The target was a MerR family transcriptional regulator from Bacteroidota, possibly a single domain of it.

Target sequence: MATVNLISADEVCIHHQLETTFIHDLEHEGLIHISIVDKKTFIPADELPRLEKMIHLYRDLDINVPGIASIDHLLQQVDALHSELWALRNRLRLYEGE

Starting minibinder sequence: GPSPRQTLRAFLRELRRRGLSDLELAGALELFSAAVYDEGADPRKAVKFLLRYFLGVSDSEADRLADDVMREAEAIAAAEHQ

Predicted starting complex, target first:
Amino acid sequence: MATVNLISADEVCIHHQLETTFIHDLEHEGLIHISIVDKKTFIPADELPRLEKMIHLYRDLDINVPGIASIDHLLQQVDALHSELWALRNRLRLYEGE
Amino acid sequence: GPSPRQTLRAFLRELRRRGLSDLELAGALELFSAAVYDEGADPRKAVKFLLRYFLGVSDSEADRLADDVMREAEAIAAAEHQ
Repeated sequence: MATVNLISADEVCIHHQLETTFIHDLEHEGLIHISIVDKKTFIPADELPRLEKMIHLYRDLDINVPGIASIDHLLQQVDALHSELWALRNRLRLYEGE
Repeated sequence: GPSPRQTLRAFLRELRRRGLSDLELAGALELFSAAVYDEGADPRKAVKFLLRYFLGVSDSEADRLADDVMREAEAIAAAEHQ
């Protein structure tokens, strides 16, 4: 079981000028994981890069949480394709390196 | 101003000039369409976001590239009026 650093959801919301309901809406859509410790909400630190993208979609592009869920799905597909391309290029280098 | 379609064309041309593969361009098309057509986002803001996502450039460089994309989109729009 991996050890996970937790970040206060309240501090993230203050820093980004967000309502805490935004975090709970994301969790409700399955977009982030939260932990409740002593009646406070925490977010795994390793989810922060994904959360920052979602905040960007919300604050800058005015996309609501259901729309963020749809776009996050597409972002994951694009990331998977990029990883697959990288892996294929590495396999091709083994043949070209002769 | 240019239509979202004209903006998309200019955006995909910029990515192609940067060496992105056809598969990456297909992903960019799908993401632009979802943000702009499905969710109603402003095309320039969507282009800026996606330039940062695909190219990993700074916020200021993404603004410059987005302005270039919009200028090209306007040129496409002007040409299509002829």

All structures and binding outcomes described here were computed predictions, and none was measured in an experiment.

Round 1 made the mutation Glu39Lys in helix 2 of the starting binder, and predicted binding was far weaker. Glu39 had rested against target Ile63 and Gly67, whereas the lysine variant could not be placed with confidence. A longer, positively charged side chain may have suited this spot poorly. The starting design remained the reference, the best design so far and the basis for the next mutation.

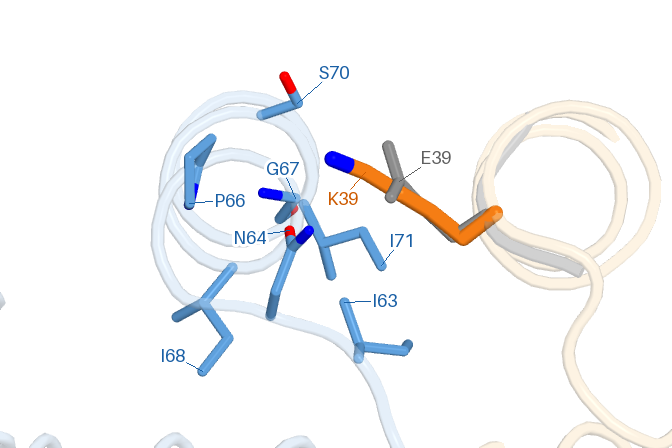
Glu39Lys overlaid on the reference pose near target Ile63 and Gly67, with the old side chain gray, the new one orange and target residues blue. Each close-up shows one of several predicted models, with close polar atoms joined by dashes; a bond that most other predictions lack is treated as absent in the text.

Round 2 tried Ala34Gly in the binder's helix 2, which the calculation strongly disfavored. Ala34 had only grazed target Ile71 and Leu74, yet the variant had no reliable pose. So light a contact hardly explained the loss, but glycine's flexibility may have destabilized the helix.

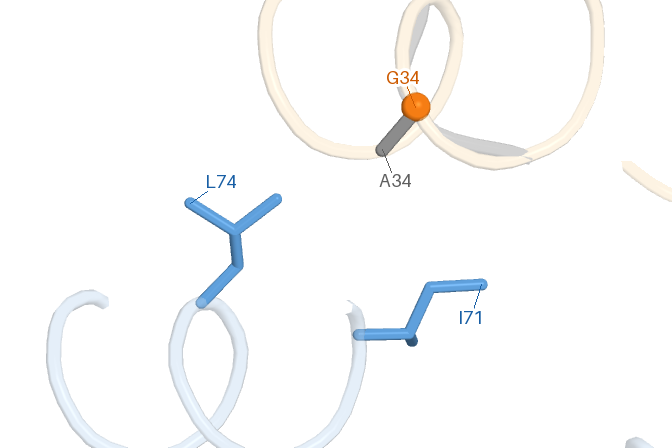
Ala34Gly overlaid on the reference pose, beside target Ile71 and Leu74.

In round 3, the binder carried Glu24Ile and Phe49Arg and was predicted to bind far more weakly. Glu24 in helix 2 had hydrogen-bonded to target His82, while Phe49 in helix 3 had lain against target His56, Leu57 and Leu61. Isoleucine could not supply that bond, and arginine brought charge to a largely nonpolar patch. Either might have explained why no convincing complex emerged.

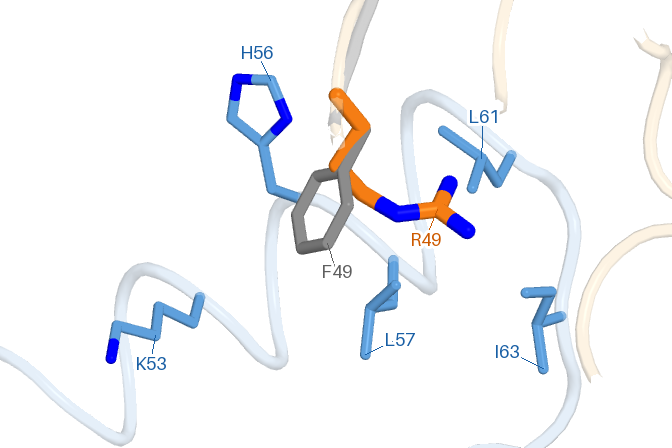
Phe49Arg overlaid on the reference pose, with target His56, Leu57 and Leu61.

Round 4 introduced Leu31Asn into the binder's helix 2, and predicted binding fell sharply. Leu31 had nestled against target Leu74, Leu75 and Val78, a hydrophobic stretch of helix. With asparagine the binder's position became uncertain, probably because a polar amide gains little from giving up water to sit among hydrocarbon side chains.

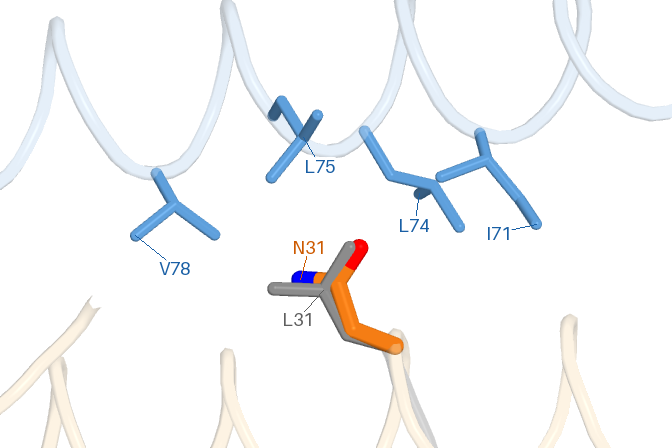
Leu31Asn overlaid on the reference pose, facing target Leu74, Leu75 and Val78.

Round 5 paired the binder mutations Glu24Gln and Arg52Leu, and the calculation heavily disfavored them. Glu24 had bonded to target His82, and Arg52 in helix 3 had just brushed target His56. Glutamine can still form hydrogen bonds, so the lost charges may have mattered, but the variant gave no dependable structure in which to check.

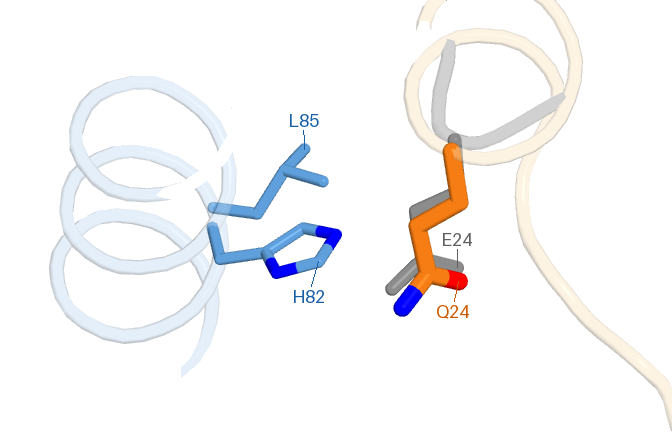
Glu24Gln overlaid on the reference pose, near target His82 and Leu85.

Round 6 tested Phe54Trp in the binder's helix 3, giving much weaker predicted binding. Phe54 had leaned on target Val78, and the variant found no well-defined placement. Tryptophan preserved the aromatic character, so its larger ring system may simply have lacked room.

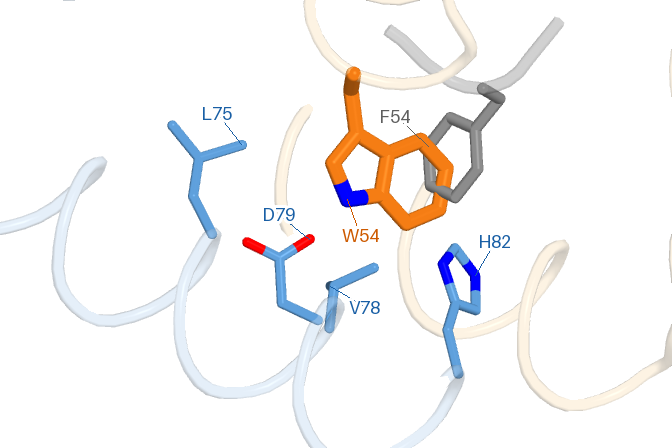
Phe54Trp overlaid on the reference pose, beside target Val78 and His82.

With Leu23Phe and Phe49Trp in round 7, the binder was predicted to bind much more weakly. Leu23 in helix 2 had touched target Leu81 and Leu85, and Phe49 had covered target His56, Leu57 and Leu61. Both mutations added bulk, and the uncertain pose that followed could not be blamed on either alone.

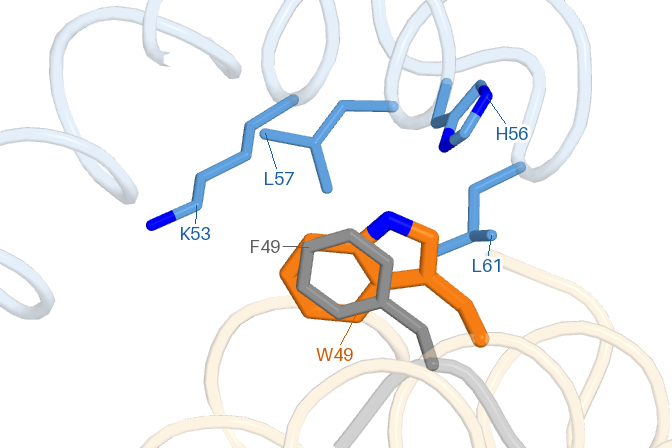
Phe49Trp with target Lys53, His56, Leu57 and Leu61.

Round 8 combined Leu23Ile and Phe54Glu, a pair strongly disfavored by the calculation. Binder Leu23 had met target Leu81 and Leu85, and binder Phe54 had met target Val78, but the variant could not be positioned reliably. Placing a carboxylate beside valine was one plausible cost, and isoleucine's poorer fit in a helix was another.

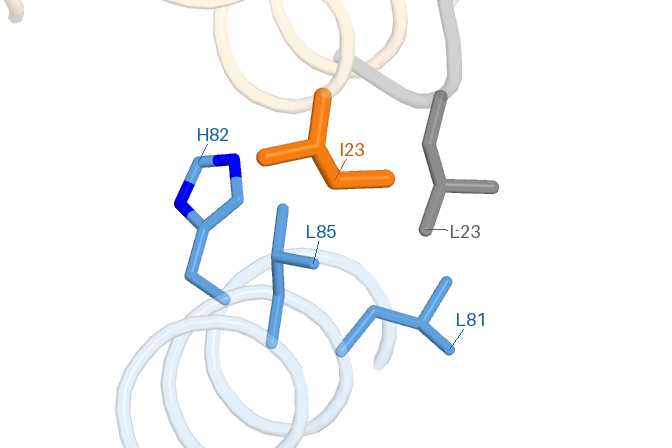
Leu23Ile with target Leu81, His82 and Leu85.

Round 9 brought Leu31Ile and Lys45Arg, and predicted binding was far weaker. Binder Leu31 had engaged target Leu74, Leu75 and Val78, while Lys45 in the binder's helix 3 had lain against target Leu61. Both mutations conserved chemical class, so the absence of a credible complex suggested that shape mattered at one or both sites.

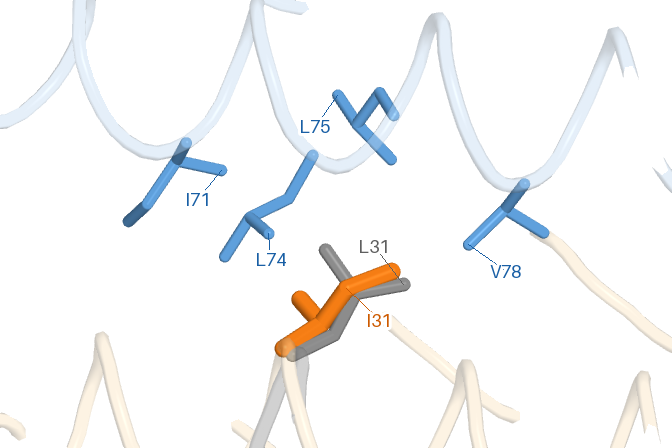
Leu31Ile overlaid on the reference pose, near target Leu74, Leu75 and Val78.

In round 10, Leu23Gln and Tyr53Trp greatly weakened predicted binding. Binder Leu23 had contacted target Leu81 and Leu85, while Tyr53 in the binder's helix 3 had pressed on target Leu75 and hydrogen-bonded to Asp79. No trustworthy pose remained. Losing the tyrosine hydroxyl was a possible cause, though the pairing left this open.

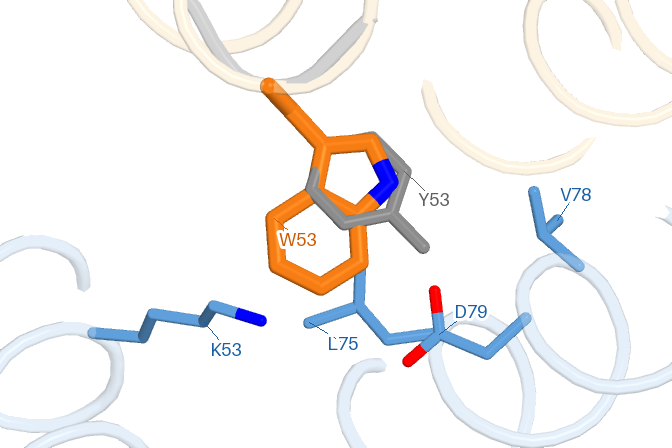
Tyr53Trp overlaid on the reference pose, with target Leu75, Val78 and Asp79.

Round 11 made Glu30Arg and Ala46Gly, which the calculation disfavored by a wide margin. In the binder, Glu30 of helix 2 had skimmed target Leu74, and Ala46 of helix 3 had skimmed target Leu61. These faint contacts did not explain the loss of a defined pose, though charge reversal or a loosened helix might have. The reference was still the starting design.

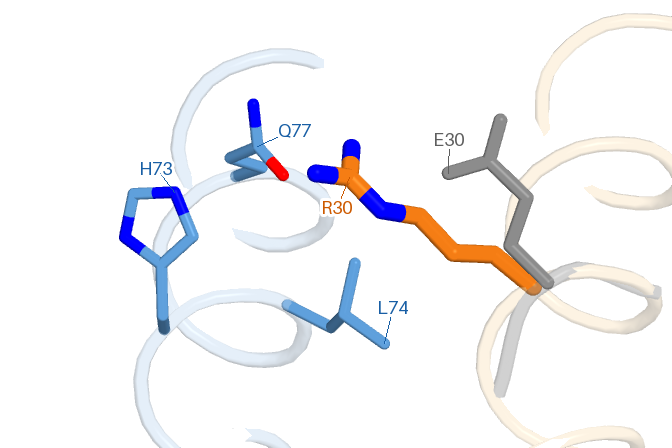
Glu30Arg overlaid on the reference pose, beside target His73, Leu74 and Gln77.

Round 12 joined Glu39Gln with Phe49Trp, and the binder was predicted to bind more tightly. Gln39 kept the contacts with target Ile63 and Gly67 while shedding a charge. Trp49 retained target Leu57 and Leu61, gave up His56 and reached Ile71 and Leu75, so its broader ring spanned hydrophobic residues from separate stretches of the target.

Neither mutation could take the credit alone. The same tryptophan had been part of the disfavored pair in round 7, which showed why a losing pair need not rule out both its members. The design with Gln39 and Trp49 became the reference.

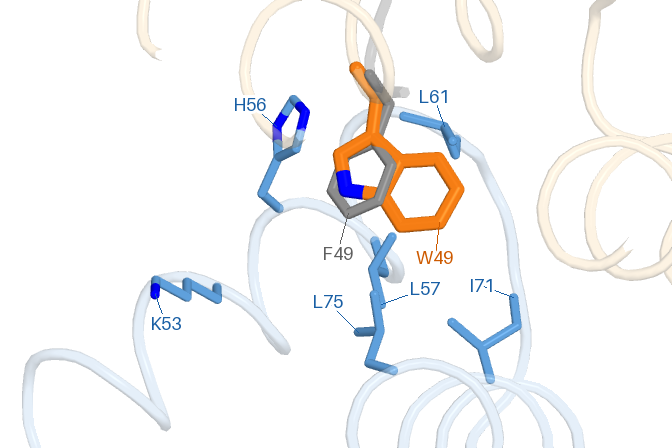
Phe49Trp among target Leu57, Leu61, Ile71 and Leu75.

Round 13 applied Tyr53Asp to the new reference, and predicted binding was weaker. The binder's tyrosine had contacted target Leu75 and bonded to Asp79, whereas aspartate only grazed target Lys53 and His56. Elsewhere, binder Lys45 gained contact with target Leu61, but binder Glu24 lost its hydrogen bond to target His82. Aspartate was probably too short to replace the ring and may have been repelled by Asp79.

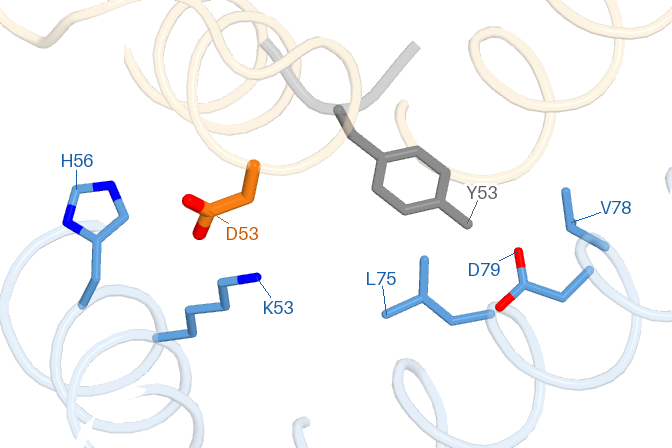
Tyr53Asp with target Lys53, His56, Leu75 and Asp79.

Round 14 tried Ala46Ile in the binder's helix 3, and the calculation favored it. Alanine had scarcely reached target Leu61, but isoleucine settled against it, plausibly filling spare hydrophobic space. Binder Gln39 also gained hydrogen bonds to the backbone and side chain of Asn64 in a target loop, so part of the benefit may have arisen away from the mutated site. Ile46 was carried forward with Gln39 and Trp49.

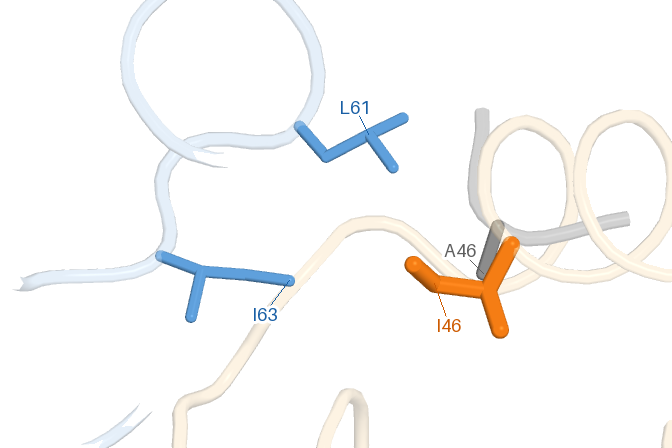
Ala46Ile beside target Leu61 and Ile63.

Round 15 tested Leu31Ile alone, and the binder was predicted to bind far more weakly. Ile31 kept leucine's contacts with target Leu74 and Leu75 and added Ile71. However, binder Trp49 left target Leu61 and Ile71, instead touching target Lys53 and hydrogen-bonding to its backbone, while binder Lys45 bonded to the backbone of target Asp60.

Isoleucine branches closer to the backbone than leucine, and that shape may have displaced the tryptophan from its hydrophobic seat. The new hydrogen bonds apparently did not compensate, and Leu31 stayed.

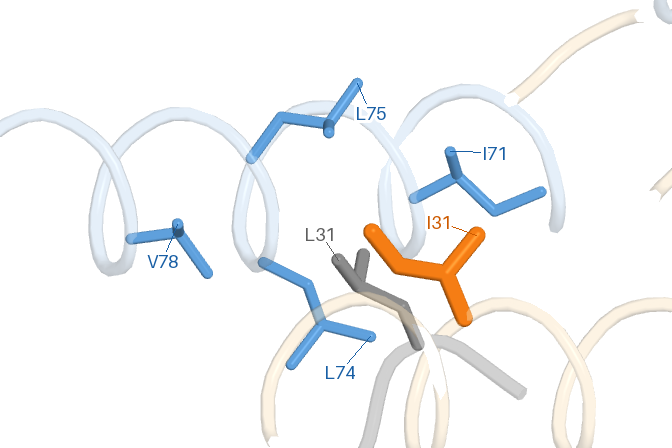
Leu31Ile with target Ile71, Leu74, Leu75 and Val78.

In round 16, Leu23Glu in the binder's helix 2 strengthened predicted binding. Leucine and glutamate both lay against target Leu81, so the contacts did not explain the gain. Glutamate's methylene groups may have preserved the packing while its charged tip faced water. Glu23 joined the reference.

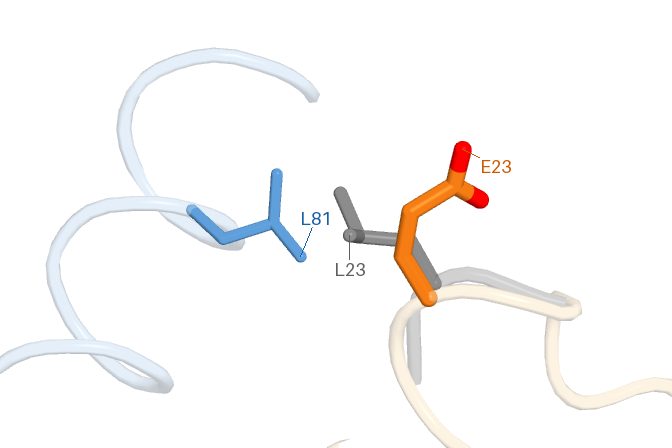
Leu23Glu next to target Leu81.

Round 17 combined Gln39Tyr and Tyr53Val, and the calculation strongly disfavored the result. Binder Gln39 had touched target Ile63 and Gly67 and bonded to Asn64, while binder Tyr53 had covered target Leu75 and Val78 and bonded to Asp79. The variant had no reliable placement, perhaps because both mutations replaced side chains that combined packing with hydrogen bonding. Neither was kept.

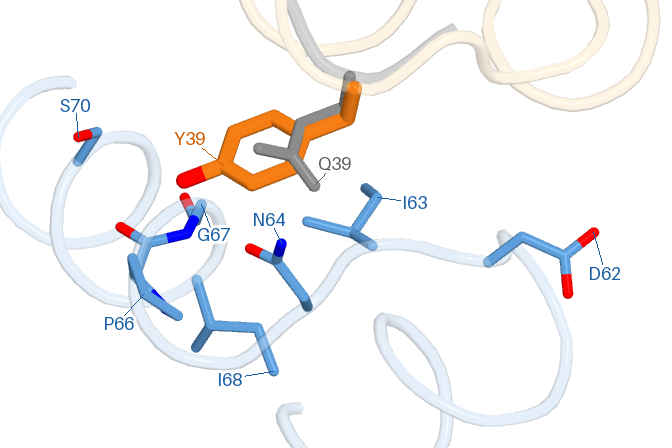
Gln39Tyr overlaid on the reference pose, near target Ile63, Asn64 and Gly67.

Round 18 made Tyr53Asp in the reference that now held Glu23 and Ile46, and predicted binding weakened. The binder's aspartate barely reached target Leu75 and lost tyrosine's contact with Val78 and bond to Asp79. The agreement with round 13 suggested that this site preferred tyrosine to a short acid in either background.

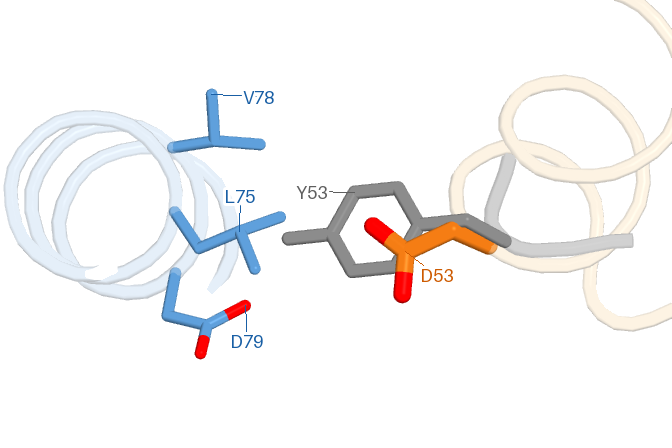
Tyr53Asp beside target Leu75, Val78 and Asp79.

The best design overall was the reference from round 16, carrying Leu23Glu, Glu39Gln, Ala46Ile and Phe49Trp. It was predicted to bind far more tightly than the starting design, with a confidently modelled interface.

Final sequence: GPSPRQTLRAFLRELRRRGLSDEELAGALELFSAAVYDQGADPRKIVKWLLRYFLGVSDSEADRLADDVMREAEAIAAAEHQ

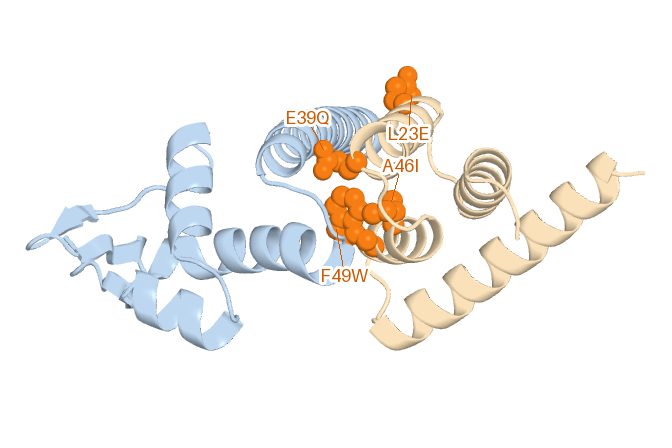
The whole final complex, with the target pale blue, the binder pale orange and side chains that differ from the start as orange spheres.

The predictions favored a binder that covered the target's hydrophobic Leu57, Leu61, Ile71, Leu74, Leu75 and Val78 with closely fitting side chains. On the binder, that meant leucine at 31, isoleucine at 46 and aromatic rings at 49, 53 and 54, with Trp49 favored only in combination with Gln39. Around this core, the favored design made hydrogen bonds from binder Gln39 to target Asn64, from binder Tyr53 to target Asp79 and from binder Glu24 to target His82. Glutamate was also preferred to leucine at binder position 23, for reasons the contacts left unclear.

Single mutations in the binder argued against asparagine or even isoleucine at 31, glycine at 34, lysine at 39, aspartate at 53 and tryptophan at 54. Charged residues at 49 and 54, and replacements for Glu24, were disfavored only within pairs, so those warnings were less certain. Overall, the calculation favored added bulk where it reached more of the target's nonpolar surface and left the neighboring packing and hydrogen bonds largely intact.